# Point mutations in a minibinder against a Sphingomonas DUF4402 protein

The target is a DUF4402 domain-containing protein from Sphingomonas.

Target sequence: MGPLRTFPFLAALAVLPAAAGAQQLPRQSATPRAVASTALIFPLTLVTRGNLDFGLVASTGAGTVVINPNTNALTTTGLVTSLGGNPRPASFVGAARSASVVIIRIPKSSITIRRAGGTETMVVRDFTLQGQDKRTLARMEAFDFNVGATLVVAAGQAEGVYSGEFDVTVQYP

Starting binder sequence: MDVTIELVEKDGIWYLTAIWDKDDDYTKEIMNFIFDLALELFDPEKYDFEPTITNEDGKLKFTTTIEKQ

Every structure and outcome here is an in silico prediction, based on how a model rates the interface, and none is measured.

Step 1. Leu39 to Met exchanges a branched side chain in the binder's helix for a more flexible one. The parent, meaning the best design so far, is the starting sequence, which the model cannot place reliably on the target, so Leu39 has no assignable contacts. The mutation is predicted to be neutral. Placement stays uncertain with methionine, and the parent is kept.

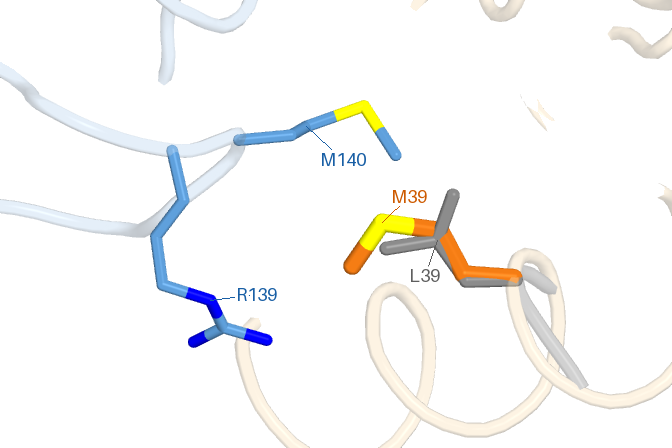
Leu39 to Met, with the old side chain in gray, the new one in orange, and target Arg139 and Met140 in blue. Only one of the repeated predictions is pictured each time, with dashes for its possible hydrogen bonds; the description keeps to bonds found in a majority of the models.

Step 2. Asn32 to Phe puts an aromatic ring on the same helix, replacing a small amide whose partners are undefined in the parent. This variant underperforms in silico and is dropped. It has no dependable binding mode either, so contacts cannot tell us whether the added bulk or the lost polar group is responsible.

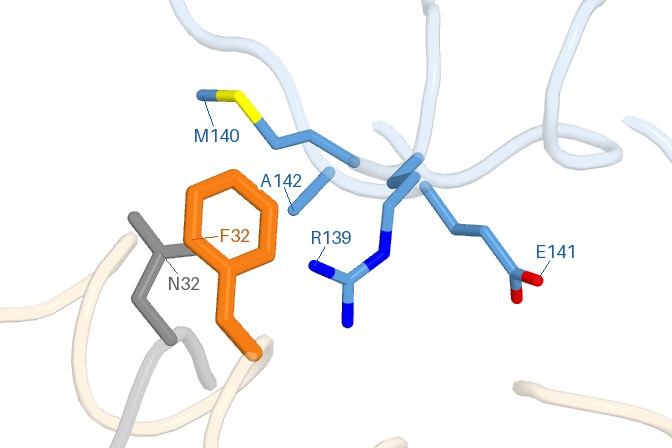
Binder Asn32 to Phe, with target Arg139, Met140, Glu141 and Ala142.

Step 3. Asp23 to Glu lengthens an acidic side chain in a binder loop, again with no known contacts to start from. Predicted binding is unchanged. An extra methylene with the same charge does not settle the binder on the target, and Asp23 stays.

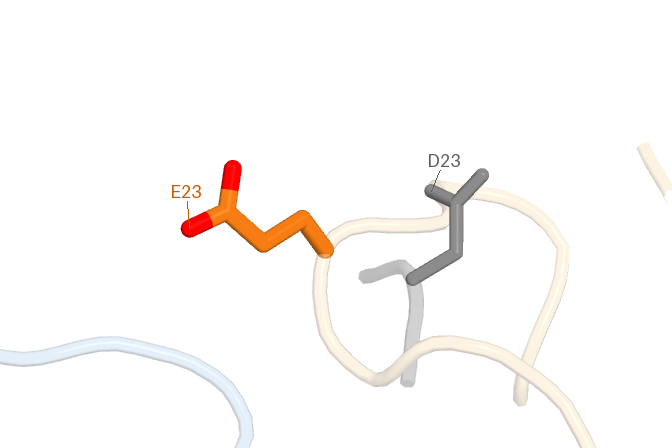
Binder Asp23 to Glu, with no target residue near enough to be drawn.

Step 4. Leu39 to Phe returns to the helix leucine, whose partners remain unresolved, this time with a ring. The result is computed to be neutral, and the docking is still ambiguous. Neither hydrophobic replacement displaces leucine, though that says little about what a well-seated binder would prefer here.

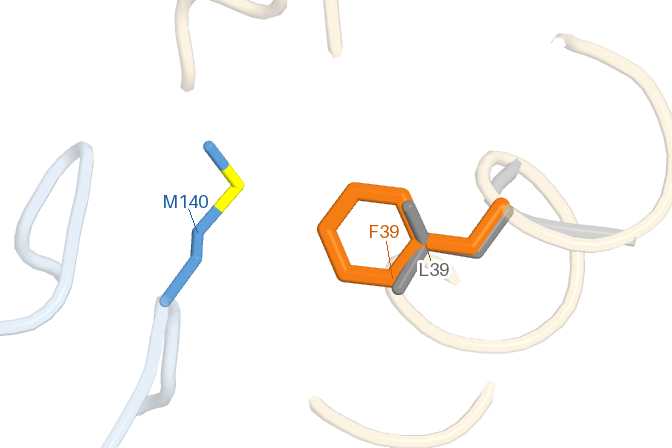
Leu39 to Phe beside target Met140, with the old binder superposed on the new pose.

Step 5. Ile53 to Leu moves the branch point of a side chain in the binder's third strand, where no target contact can yet be trusted. Predicted affinity is about the same. Strands generally favor beta-branched residues such as isoleucine, but no preference shows while both complexes are so poorly defined. Ile53 is retained.

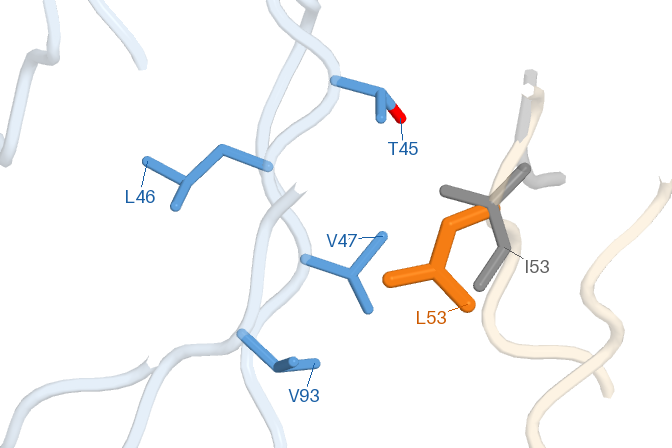
Binder Ile53 to Leu, with target Thr45, Leu46, Val47 and Val93.

Step 6. Pro51 to Met, in the same strand, replaces a rigid ring that has no established partners and restores a backbone NH. The variant performs on a par with the parent in silico. It does adopt a credible pose, with Met51 lying against target Ala96 and Arg97. The longer side chain may help locate the strand, but it brings no clear predicted gain and is not carried forward.

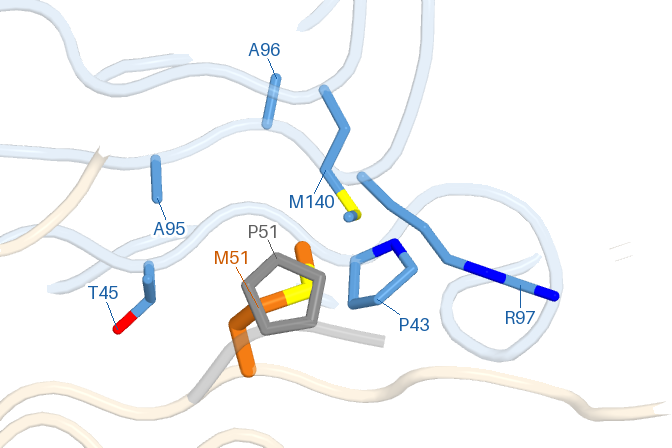
Binder Pro51 to Met, with target residues including Ala95, Ala96, Arg97 and Met140.

Step 7. Phe35 to Tyr adds a hydroxyl to a ring on the binder's helix, whose surroundings in the complex are uncertain. This is predicted to be neutral. The model finds no convincing placement for the tyrosine variant, so there are no contacts to interpret, and the starting sequence remains the parent.

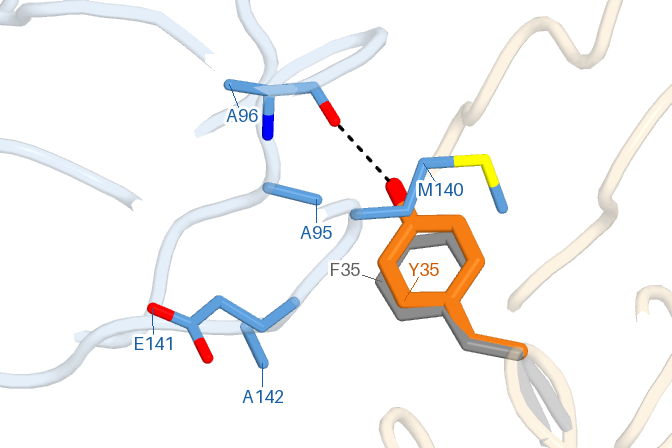
Phe35 to Tyr near target Ala95, Ala96 and Met140 through Ala142, with the old binder superposed on the new pose.

Step 8. Lys22 to Ala trims a long, positively charged binder loop residue, with no assignable contacts, to a methyl group. Predicted binding is improved, and this variant becomes the parent. The binder now sits in a defined position, with the backbone of Ala22 hydrogen bonded to target Arg49. Since lysine has the same backbone, the benefit probably comes from removing its side chain, which may repel or crowd the arginine.

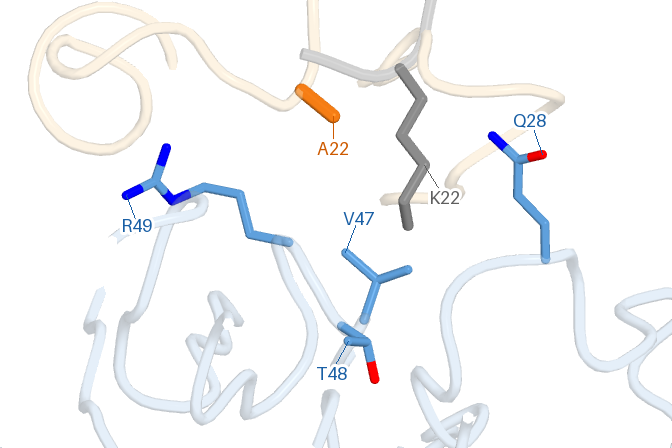
Binder Lys22 to Ala, with target Gln28, Val47, Thr48 and Arg49.

Step 9. Ile53 to Val shortens the strand residue by one carbon. In the new parent, Ile53 makes a backbone hydrogen bond to target Thr45 and rests against Thr45 and Val47. Predicted affinity is essentially unchanged. Valine preserves both the bond and the packing, which suggests that isoleucine's extra carbon contributes little. The parent keeps Ile53.

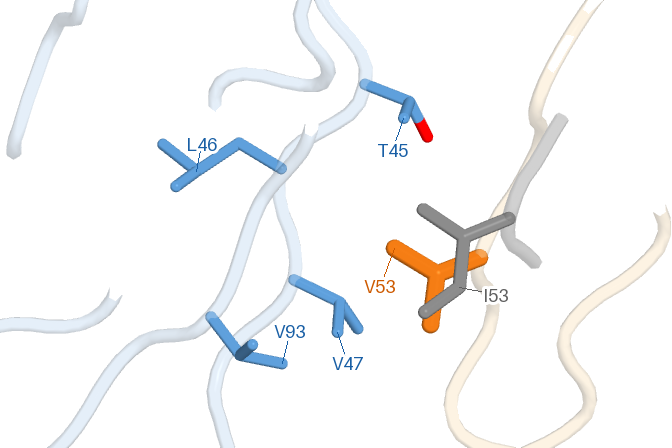
Binder Ile53 to Val, with target Thr45, Leu46, Val47 and Val93.

Step 10. Asn55 to Asp turns an amide into a carboxylate farther along the third strand, where Asn55 hydrogen bonds to the backbone of target Thr48. The mutation is predicted to be deleterious and is discarded. Asp55 only grazes target Val47 and Thr48, and binder Ala22 and Leu60 both lose contact with target Arg49. Most likely the amide donates a hydrogen bond to a backbone carbonyl, which aspartate cannot do, and its loss loosens the neighboring interactions.

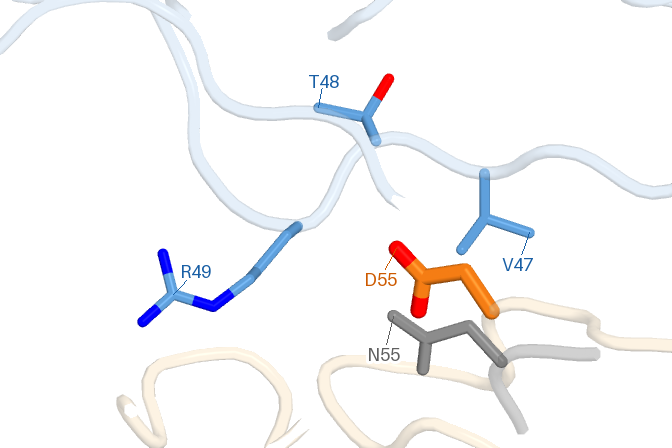
Binder Asn55 to Asp, with target Val47, Thr48 and Arg49.

Step 11. Glu50 to Met removes the charge from a third-strand residue that forms a salt bridge with target Arg97. The exchange is computed to be neutral. The binder shifts, and Met50 settles against target Phe42 and Arg97, so new nonpolar contact plausibly offsets the lost ion pair. Glu50 stays in the parent.

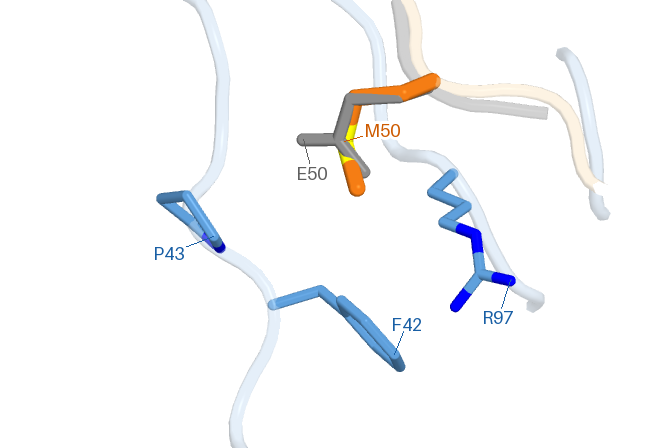
Binder Glu50 to Met, with target Phe42, Pro43 and Arg97.

Step 12. Phe35 to Met substitutes a flexible thioether for the helix ring that contacts target Ala95, Met140 and Glu141. This variant outperforms the parent in silico and takes its place. Met35 keeps those partners and also reaches target Ala142, while binder Met31 gains contact with target Gly94 and binder Ile53 with target Leu46. A surface rich in alanine and glycine probably lets the helix come close, and a slender side chain may fit that space better than a rigid ring.

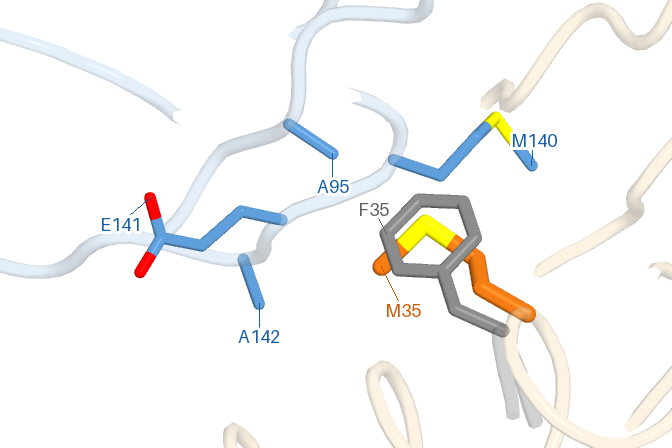
Binder Phe35 to Met, with target Ala95, Met140, Glu141 and Ala142.

Step 13. Asp24 to Asn neutralizes a binder loop residue whose backbone hydrogen bonds to target Arg49. Predicted affinity is higher, and Asn24 joins Ala22 and Met35 in the parent. The same backbone bond is present afterward, so the contacts do not explain the gain. One might expect an acid to be preferred near arginine, but perhaps the amide better supports the shape of the loop.

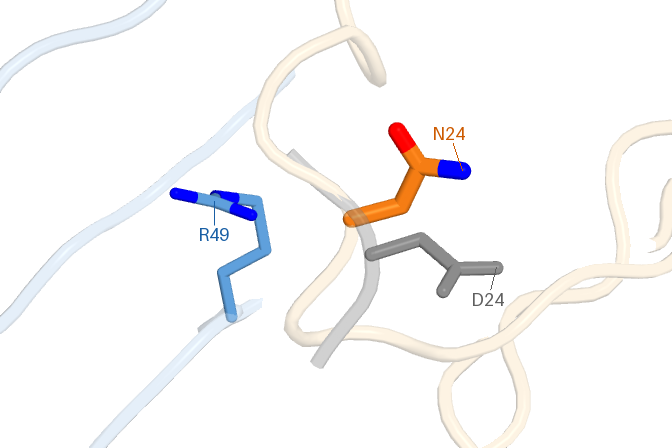
Binder Asp24 to Asn, with target Arg49.

Step 14. Leu60 to Phe enlarges a side chain in the binder's fourth strand that leans on target Arg49. The change is computed to be unfavorable, and leucine is kept. Phe60 contacts target Val47 instead, while Arg49 loses its hydrogen bonds to the backbone of binder Ala22 and Asn24, as well as its packing with binder Thr27. Leucine seems to hold the arginine where the loop can reach it, an arrangement that the larger ring may disrupt.

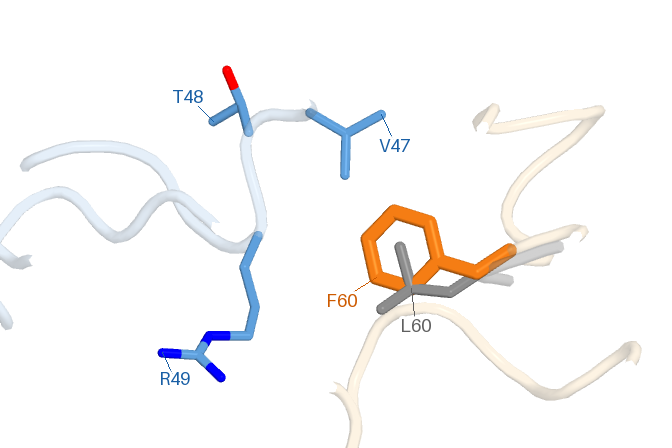
Binder Leu60 to Phe, with target Val47, Thr48 and Arg49.

Step 15. Ile53 to Val is repeated, now with Met35 and Asn24 present. In this parent, isoleucine touches target Thr45 and Val47 and keeps its backbone bond to Thr45. The mutation is again predicted to be neutral. Valine retains these interactions and adds target Leu46, and binder Asn32 gains packing against target Ala142. These additions are apparently too minor to matter, and the parent stands.

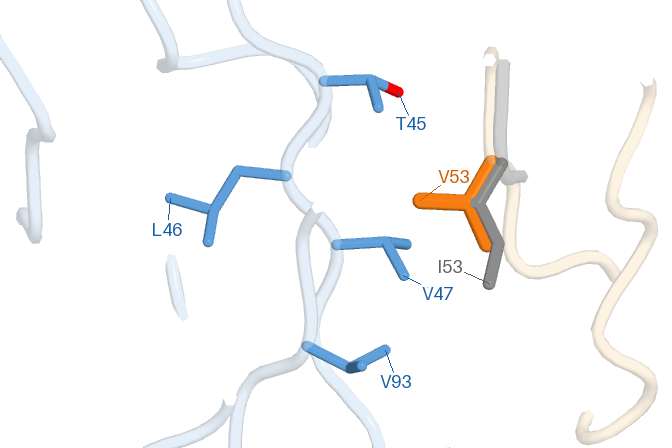
Binder Ile53 to Val, alongside target Thr45, Leu46, Val47 and Val93.

Step 16. Asn24 to Phe places a large hydrophobic group on the loop, at a residue whose backbone bonds to target Arg49. Predicted binding is reduced, so Asn24 is retained. The backbone bond survives, but the binder moves on the target: its Pro51 loses contact with target Met140, and its Asp36 forms a salt bridge with target Arg139. The ring may force a poorer overall fit, for which the new ion pair does not compensate.

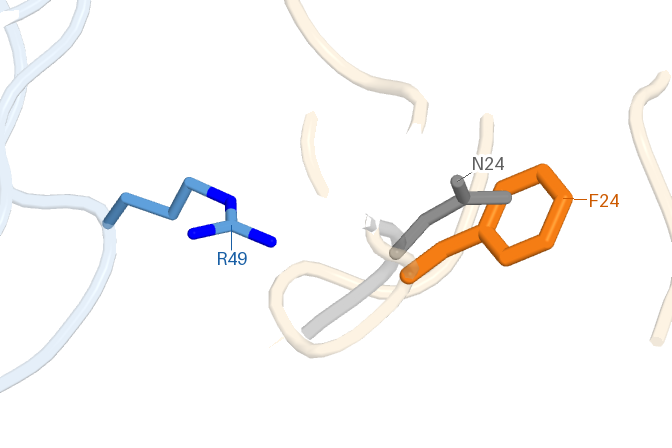
Binder Asn24 to Phe, with target Arg49.

The best design overall is the one from step 13, carrying Lys22 to Ala, Asp24 to Asn and Phe35 to Met. It outperforms the starting sequence in silico by a wide margin, and its interface is modelled with confidence.

Final binder sequence: MDVTIELVEKDGIWYLTAIWDADNDYTKEIMNFIMDLALELFDPEKYDFEPTITNEDGKLKFTTTIEKQ

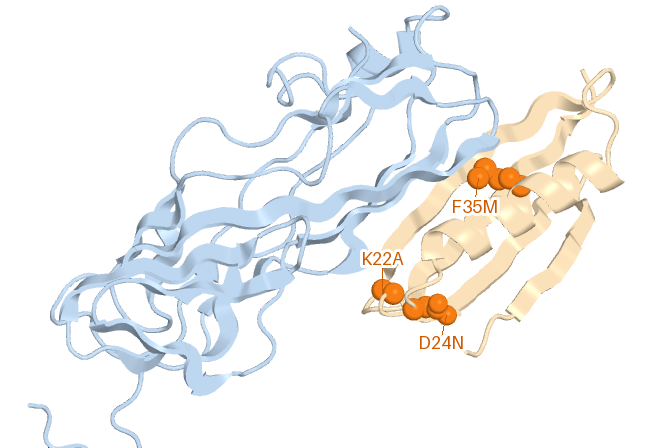
The final complex, with the target in pale blue, the binder in pale orange, and the mutated side chains Ala22, Asn24 and Met35 as orange spheres.

The predictions favor a binder that cradles target Arg49, with backbone hydrogen bonds from binder positions 22 and 24 and packing from Thr27 and Leu60. Small, uncharged alanine is preferred to lysine at 22, a neutral amide to an acid or a ring at 24, and leucine to phenylalanine at 60. The loop side chains matter even though the bonds are made by the backbone.

The binder's helix covers the target segments Val93 to Ala95 and Met140 to Asp144. Flexible methionine is favored over phenylalanine at 35, flanked by the hydrophobic Met31 and Leu39. In the final model, binder Asn32 hydrogen bonds to the backbone of target Ala142, and binder Lys28 pairs with target Asp144. The roles of Thr27, Lys28 and Met31 rest on the modelled structure alone, since none is mutated.

Along the binder's third strand, the predictions favor an amide at 55 facing the backbone of target Thr48. Position 53 accepts isoleucine or valine against target Thr45 and Val47, and position 50 accepts glutamate or methionine beside target Arg97, while binder Phe49 and Pro51 provide nonpolar cover for target Met140. The choices to avoid, by these predictions, are lysine at 22, aspartate at 24 or 55, and phenylalanine at 24, 32, 35 or 60, although the result at 32 comes from a binder with no reliable placement.